The antibody Fv covers a mostly helical face of a winged helix-turn-helix transcriptional regulator from unclassified Theionarchaea. This surface mixes polar and charged side chains with small nonpolar patches.

Target sequence: MDEKKEEDFLRVISLKGTRDILKYLDKHGMAQHQQLDAFINTCTLNRRLNQLLKYSLIQHHLDKKDARREWYSLTERGKKILKHLEDMILAVEGPYIDSR

Starting design: VH: QVQLVQSGAEVKKPGSSVKVSCKASGGSITDGKIGWVRQAPGQGLEWVGSVSALIGVANYARKFQGRVTITADKSSNIAYMELTSLRFEDTAVYYCARDGYDFVGEGGGGVYAEMLVWGQGTTVTVSS VL: QSALTQPPSASGSPGQSVTISCTGTYNDIEDDDSVSWYQQHAGKVPKLMIFEVSKRPSGVPDRFSGSKSGNTASLTVSGLQAEDEADYYCSSGEDDDNHGVFGGGTKLTVL

Here is the predicted structure of the unmutated complex.
Amino acid sequence: MDEKKEEDFLRVISLKGTRDILKYLDKHGMAQHQQLDAFINTCTLNRRLNQLLKYSLIQHHLDKKDARREWYSLTERGKKILKHLEDMILAVEGPYIDSR
Amino acid sequence: QVQLVQSGAEVKKPGSSVKVSCKASGGSITDGKIGWVRQAPGQGLEWVGSVSALIGVANYARKFQGRVTITADKSSNIAYMELTSLRFEDTAVYYCARDGYDFVGEGGGGVYAEMLVWGQGTTVTVSS
Amino acid sequence: QSALTQPPSASGSPGQSVTISCTGTYNDIEDDDSVSWYQQHAGKVPKLMIFEVSKRPSGVPDRFSGSKSGNTASLTVSGLQAEDEADYYCSSGEDDDNHGVFGGGTKLTVL
């Protein structure tokens, strides 16, 4: 991954709503667009989902019998990234204690 | 096909509160996010906040944080906006609007559009 | 703190094209894909004309088009008709307040 793609990935991961979306998918297994739009603006969500798909953090599902039924789920990579994000946040919580 | 019908006009005194309702018919308030927009006389549109009835999450514009509460009752199919500590400047028409799935005539599919369906508006007048 | 700036008025003659601009402040990490345009006739409720910069809801004529360049979105009304006389508002979801901001509005007059 070149430096520009690395910067883009880190930027997408830090954007508002991204962690909320990943957490919702992890907890519920799958979600439709209207379940996820609670976390960010509806039009921004369309772009955010495309960004998360680009990095394979989520995958898209379409019901072939009803093309209007779509949903998203968290990939194995997405679960791993979410855990790393949560571990990073946990690592900086609370007061710093110098253990010398 | 979905329609949003709002509660009637209200006249309130400064310092009081108002609760406006937005009832969906022909569709569900869980089918899209419900947004609230106001318009003071002779002025432009101003976003107040929104609620996802499906997962129970609300968001508010910074200007209204602490004075507004937006809720939804899935069983009655009604969303509510309550504004407290009313001021003369809160005199406005308050609209609810729901996001929707729109079938644009391209590719056989549709897309989610913001604030696709609008209620008729509720006039709130704050006077002494 | 995001603000959307629109010209207060615009005008055109029947059959002509008019373009209304909507310029954001800086901070375009989201690339303005959330820009929408609303039409409001006097005394009426707003109507969504364009969303996601350039998409038209069902029932909106294709003489209404949207685009963006840099930090400016544009609504173009071609083949101008008397019924296009209305106020037009842009909106964006890109700001610190989370979910929406409107421009100040543009009054379009058909001459």

Numbering runs sequentially along each chain rather than following an antibody scheme. All structures and binding effects here are computed, not measured.

At the start, heavy CDR-H2 lies against target Y24, Q34, Q35 and A38, and heavy K33 hydrogen-bonds to the backbone of target D37 and I40. CDR-H3 spans target H33, N41, T42 and R68, while light S34, F51 and E52 gather around target C43. Each step is compared with the reference, meaning the best design so far.

## Step 1: heavy 113

Taken on its own, heavy A113->Y appears to favor binding in the prediction. The alanine in CDR-H3 has no stable contact, and the tyrosine only grazes target T42, so the larger changes lie elsewhere. Heavy Y112 trades its hydrogen bond to target Q34 for one to target E70, the heavy G110 backbone also bonds to E70, and heavy F103 picks up target A67. Light D33 and F51 lose their packing on target R47 and C43, respectively.

The ring may help indirectly, by propping the loop toward target E70. This variant becomes the reference.

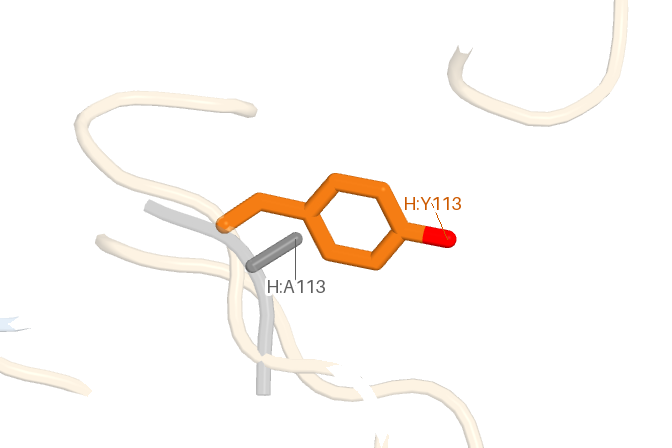
Heavy A113->Y, with no target residue near enough to draw; close-ups show the old side chain in gray, the new one in orange and target residues in blue. The close-ups each come from a single predicted structure, whose polar contacts are dashed; only those that persist from model to model count as bonds in the text.

## Step 2: light 32 and 96

Should light D32->N and light D96->M be made together, predicted recognition of the target will deteriorate sharply. In the reference, light D32 in CDR-L1 brushes target T44 and R47, and light D96 in CDR-L3 brushes target K16. The variant cannot be placed reliably on the target, so its contacts are unknown.

Both mutations remove a negative charge near a basic target residue. Lost electrostatic attraction is a plausible cause, but the two effects cannot be separated. Both aspartates stay.

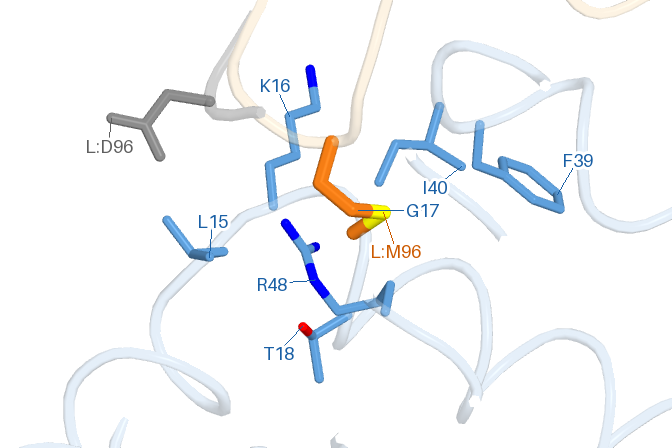
Light D96->M, overlaid on the reference pose near target L15, K16, F39, I40 and R48.

## Step 3: heavy 31

The heavy D31->E variant looks, by prediction, like neither a better nor a worse binder than the reference. The CDR-H1 aspartate makes only glancing contact with target Q34, while the glutamate forms a backbone hydrogen bond with it. The charge is unchanged, and a slightly longer side chain seems to matter little here. The reference keeps heavy D31.

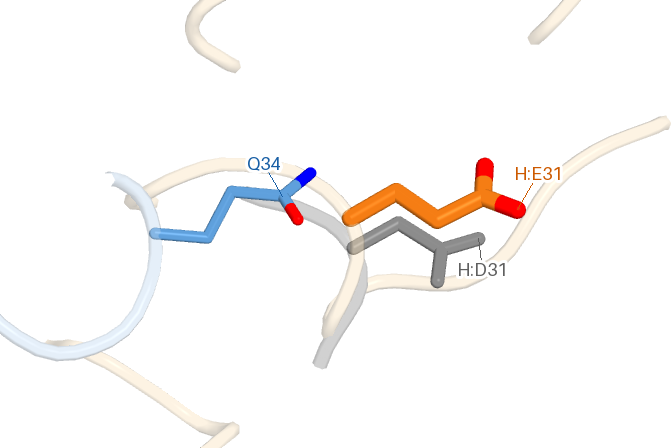
Heavy D31->E beside target Q34.

## Step 4: heavy 114 and light 34

When it comes to heavy E114->Y with light S34->M, modelled binding gets much worse. Heavy E114 in CDR-H3 sits at the fringe of target N41 and C43, and light S34 in CDR-L1 packs against that same cysteine. No dependable pose emerges for the variant.

Two bulkier side chains converging on target C43 may crowd the site, and the glutamate's charge is lost too. Either mutation could be responsible, and neither is kept.

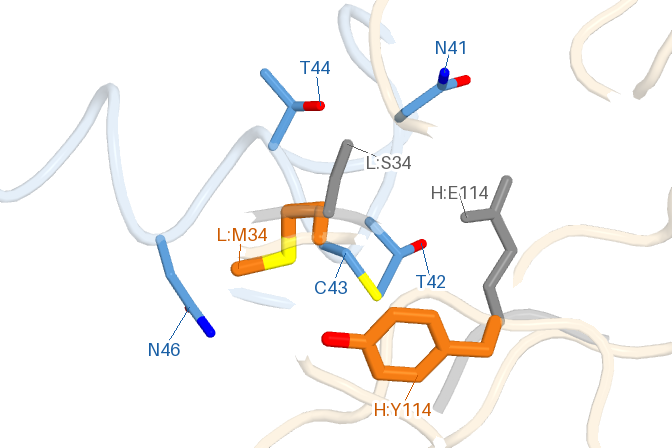
Light S34->M and heavy E114->Y, overlaid on the reference pose with target N41, T42, C43, T44 and N46.

## Step 5: heavy 108

What heavy G108->H does to predicted binding is leave it about as is. The glycine in CDR-H3 has no persistent target contact, and the histidine just reaches target L62 and A67. Elsewhere, light D33 gains a salt bridge with target R47, though this brings no clear benefit. The loop seems to have room for a side chain here but little for it to grip. The reference is unchanged.

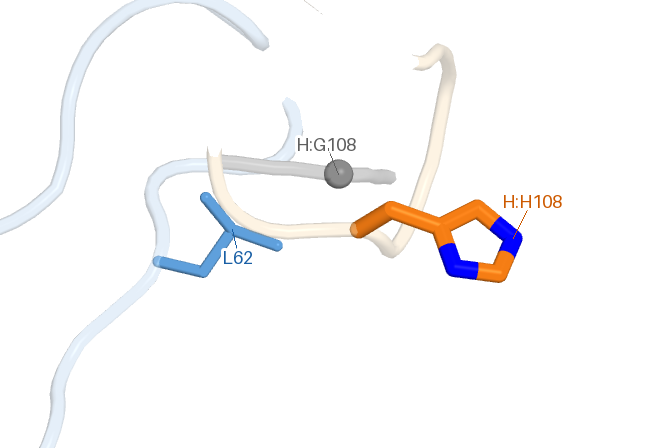
Heavy G108->H near target L62.

## Step 6: heavy 107

The likely effect of heavy G107->T is that computed binding gets neither stronger nor weaker. The glycine skims target L62, whereas the threonine holds no lasting contact. A branched side chain restricts the backbone more than glycine does, yet this part of CDR-H3 apparently tolerates it. The mutation is not carried forward.

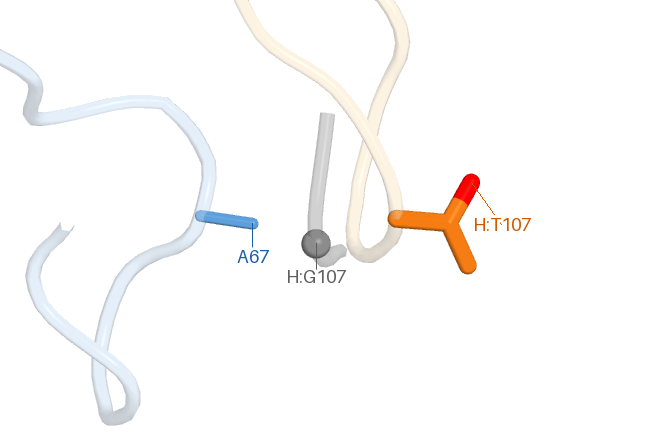
Heavy G107->T near target A67.

## Step 7: heavy 113

On its own, heavy Y113->E is predicted to disfavor binding. The tyrosine's faint contact with target T42 disappears, and the glutamate finds no replacement. The hydrogen bonds from heavy G110 and Y112 to target E70 are lost, as is the packing of light E52 on target C43. Heavy K33 gains a salt bridge to target D37 and a hydrogen bond to target T42, and heavy V57 meets target F39, but these evidently do not compensate.

Neither alanine nor glutamate at this position supports the bonds to target E70, which strengthens the inference that the ring shapes the loop. Heavy Y113 stays.

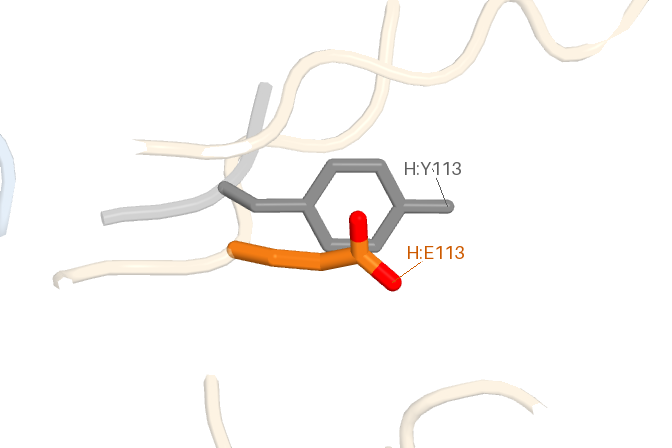
Heavy Y113->E, with no target residue close enough to be drawn.

## Step 8: heavy 55 and 103

Should heavy I55->F and heavy F103->L be combined, recognition of the target is expected to fall steeply. Heavy I55 in CDR-H2 nestles among target Y24, Q35, A38 and F39, while heavy F103 in CDR-H3 rests on target A67 and R68. The variant has no trustworthy bound structure.

A rigid phenyl ring may not fit where isoleucine does, and leucine gives up the flat face that lies against the arginine. This step alone cannot assign the loss, and both mutations are dropped.

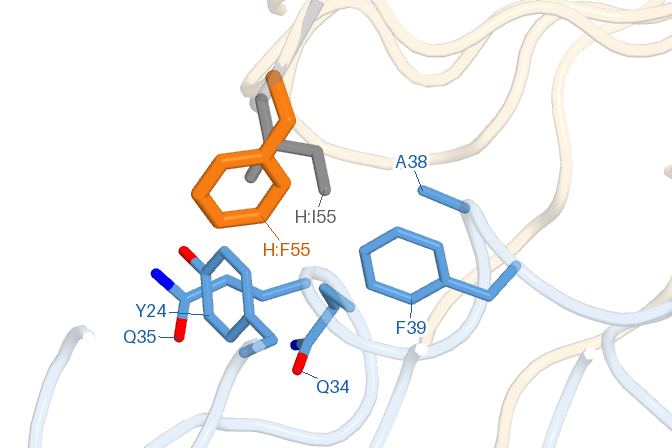
Heavy I55->F, overlaid on the reference pose among target Y24, Q34, Q35, A38 and F39.

## Step 9: heavy 103

The heavy F103->S variant is predicted to bind about as well as the reference. Serine gives up the packing on target A67 and R68 and makes no stable contact of its own, so that packing appears dispensable. This shifts suspicion in step 8 toward heavy I55->F, although that mutation is not tested alone. The reference retains heavy F103.

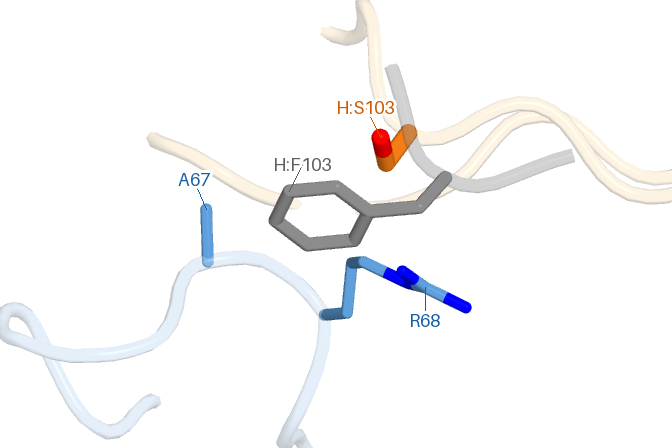
Heavy F103->S beside target A67 and R68.

## Step 10: heavy 54

With heavy L54->Q, modelled binding stays roughly where it was. The CDR-H2 leucine packs against target Q34 and Q35, and the glutamine keeps only Q35. These neighbors are polar, which may explain why an amide serves about as well as a hydrophobic side chain. Heavy L54 remains.

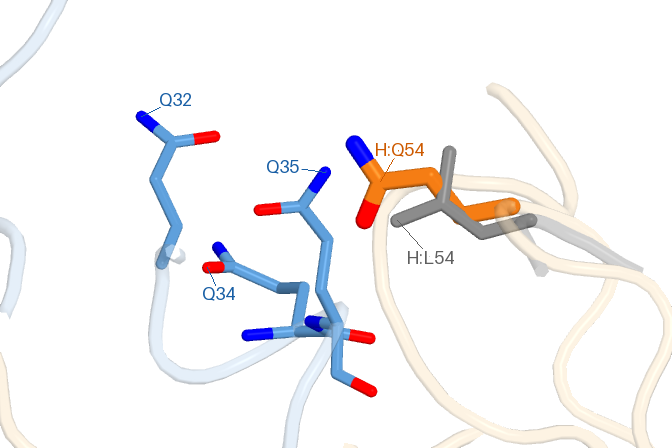
Heavy L54->Q with target Q32, Q34 and Q35.

## Step 11: heavy 33 and 103

What heavy K33->R and heavy F103->W together do to predicted binding is weaken it. The CDR-H1 lysine packs on target D37 and hydrogen-bonds to the backbone of target D37 and I40. Arginine loses all of this and leans on target N41 instead. The tryptophan keeps the phenylalanine's contacts with target A67 and R68.

Heavy K33->R is therefore the likelier cause, though it is not isolated. Arginine preserves the charge, but its broad guanidinium may not fit where the compact amine meets the backbone carbonyls. Neither mutation is adopted.

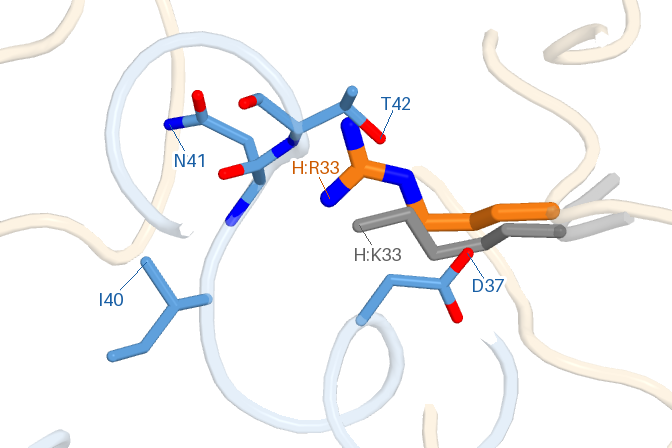
Heavy K33->R with target D37, I40, N41 and T42.

## Step 12: light 34

The likely effect of light S34->L is that computed binding gets far weaker. Serine packs closely on target C43, and with leucine the model finds no reliable placement for the antibody. Here a single mutation accounts for the loss.

Together with the methionine variant in step 4, this suggests a tight space that takes a small polar residue but not a larger hydrophobic one. Light S34 is retained.

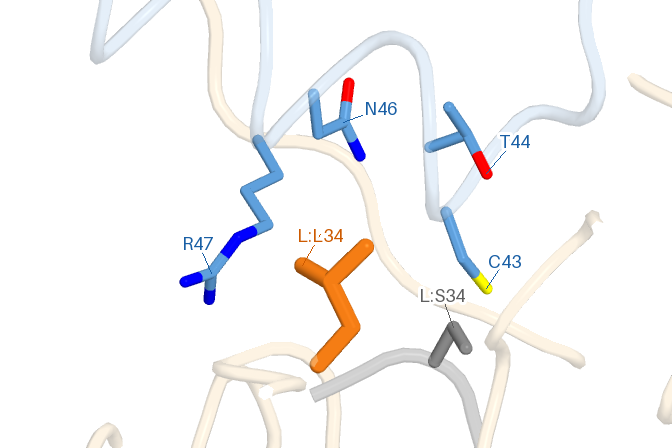
Light S34->L, overlaid on the reference pose with target C43, T44, N46 and R47.

## Step 13: heavy 109 and light 33

Taken as a pair, heavy G109->R and light D33->S appear to favor binding in the model. The CDR-H3 glycine only brushes target E70. Arginine reaches much farther, hydrogen-bonding to target N50 and Y72 and packing against target L53 and H60. In CDR-L1, the aspartate has no stable contact, and the serine lightly touches target T44 and R47.

Heavy Y101 also gains a hydrogen bond to target E70, and light D32 gains a salt bridge to target R11 and packing on target L15. Light N98 lets go of target I40.

Arginine's long stem and polar tip seem well matched to this mixed patch between helix and strands. However, the light chain contacts shift as well, so the credit belongs to the pair. Both mutations enter the reference.

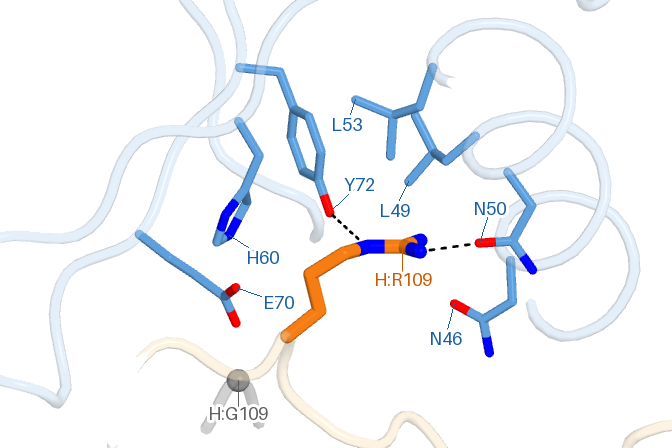
Heavy G109->R among target N50, L53, H60, E70 and Y72.

## Step 14: heavy 103 and light 96

Should heavy F103->N and light D96->R be made, predicted recognition will continue essentially unaltered. Heavy F103 now packs on target L62, A67 and R68, and asparagine keeps only A67. Light 96 grazes target K16 whether it is aspartate or arginine.

Heavy 103 again looks permissive. The tolerated charge reversal also makes light D32->N the stronger suspect in step 2, although the reference has changed since then. Neither mutation is carried forward.

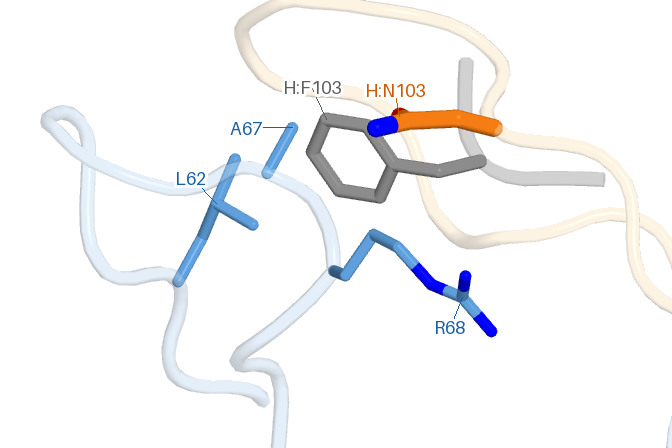
Heavy F103->N with target L62, A67 and R68.

## Step 15: heavy 112 and light 31

The variant with heavy Y112->W and light D31->Q looks like a better binder than the reference in the prediction. In CDR-H3, tryptophan keeps the tyrosine's packing on target H33 and Q34, loses the hydrogen bond to target E70 and gains a backbone hydrogen bond with target N46. In CDR-L1, glutamine preserves the aspartate's backbone hydrogen bond with target R47 and adds packing on target R11. Heavy S52 also gains hydrogen bonds to target D37 and the backbone of target A38.

The broader ring and the longer amide may each improve the fit, but their contributions are not separated. Both are kept.

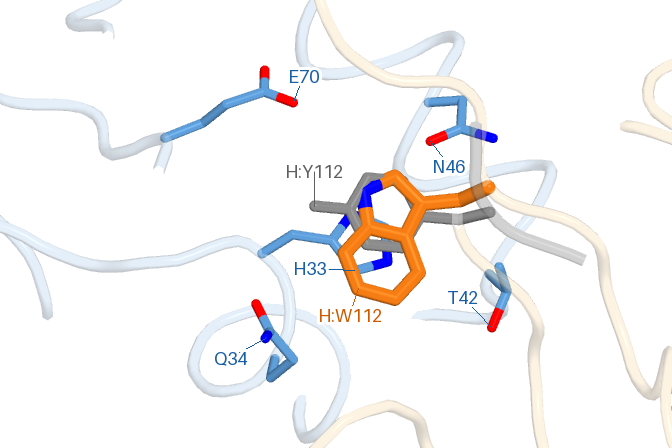
Heavy Y112->W with target H33, Q34, T42, N46 and E70.

## What the target wants from a binder

The best design overall carries heavy G109->R, Y112->W and A113->Y, with light D31->Q and D33->S. It is predicted to bind far better than the starting design, and its interface is modelled with confidence.

Final design: VH: QVQLVQSGAEVKKPGSSVKVSCKASGGSITDGKIGWVRQAPGQGLEWVGSVSALIGVANYARKFQGRVTITADKSSNIAYMELTSLRFEDTAVYYCARDGYDFVGEGGRGVWYEMLVWGQGTTVTVSS VL: QSALTQPPSASGSPGQSVTISCTGTYNDIEQDSSVSWYQQHAGKVPKLMIFEVSKRPSGVPDRFSGSKSGNTASLTVSGLQAEDEADYYCSSGEDDDNHGVFGGGTKLTVL

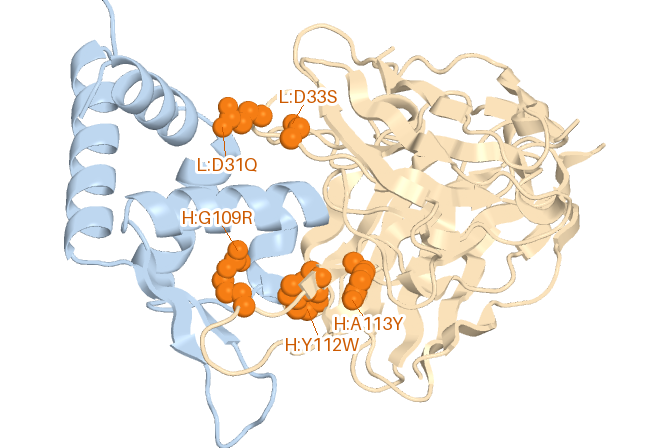
The final complex, with the target in pale blue, the binder in pale orange and side chains that differ from the start as orange spheres.

The predictions favor a close fit along target D37 to C43. That means lysine at heavy 33 to meet the target backbone, isoleucine at heavy 55 against target Q35 and A38, and a small serine at light 34 against target C43. Heavy S52, N59, D99 and E114 supply hydrogen bonds along the same stretch.

In CDR-H3, they favor tyrosine at heavy 113, apparently as a loop support, and an aromatic ring at heavy 112 over target H33 and Q34. Arginine at heavy 109 reaches target N50, L53, H60 and Y72, while heavy Y101 and G110 hold target E70. In CDR-L1, the favored arrangement has an acidic light D32 facing target R11, flanked by neutral polar residues. Support for heavy 109 and 112 and light 31 and 33 comes only from paired mutations.

Heavy 31, 54, 103, 107 and 108 and light 96 accept some substitutions with little predicted change. The predictions argue most directly against hydrophobic bulk at light 34 and glutamate at heavy 113. Less certainly, because the evidence is paired, they also argue against arginine at heavy 33, aromatic rings at heavy 55 or 114, and removing the charge at light 32.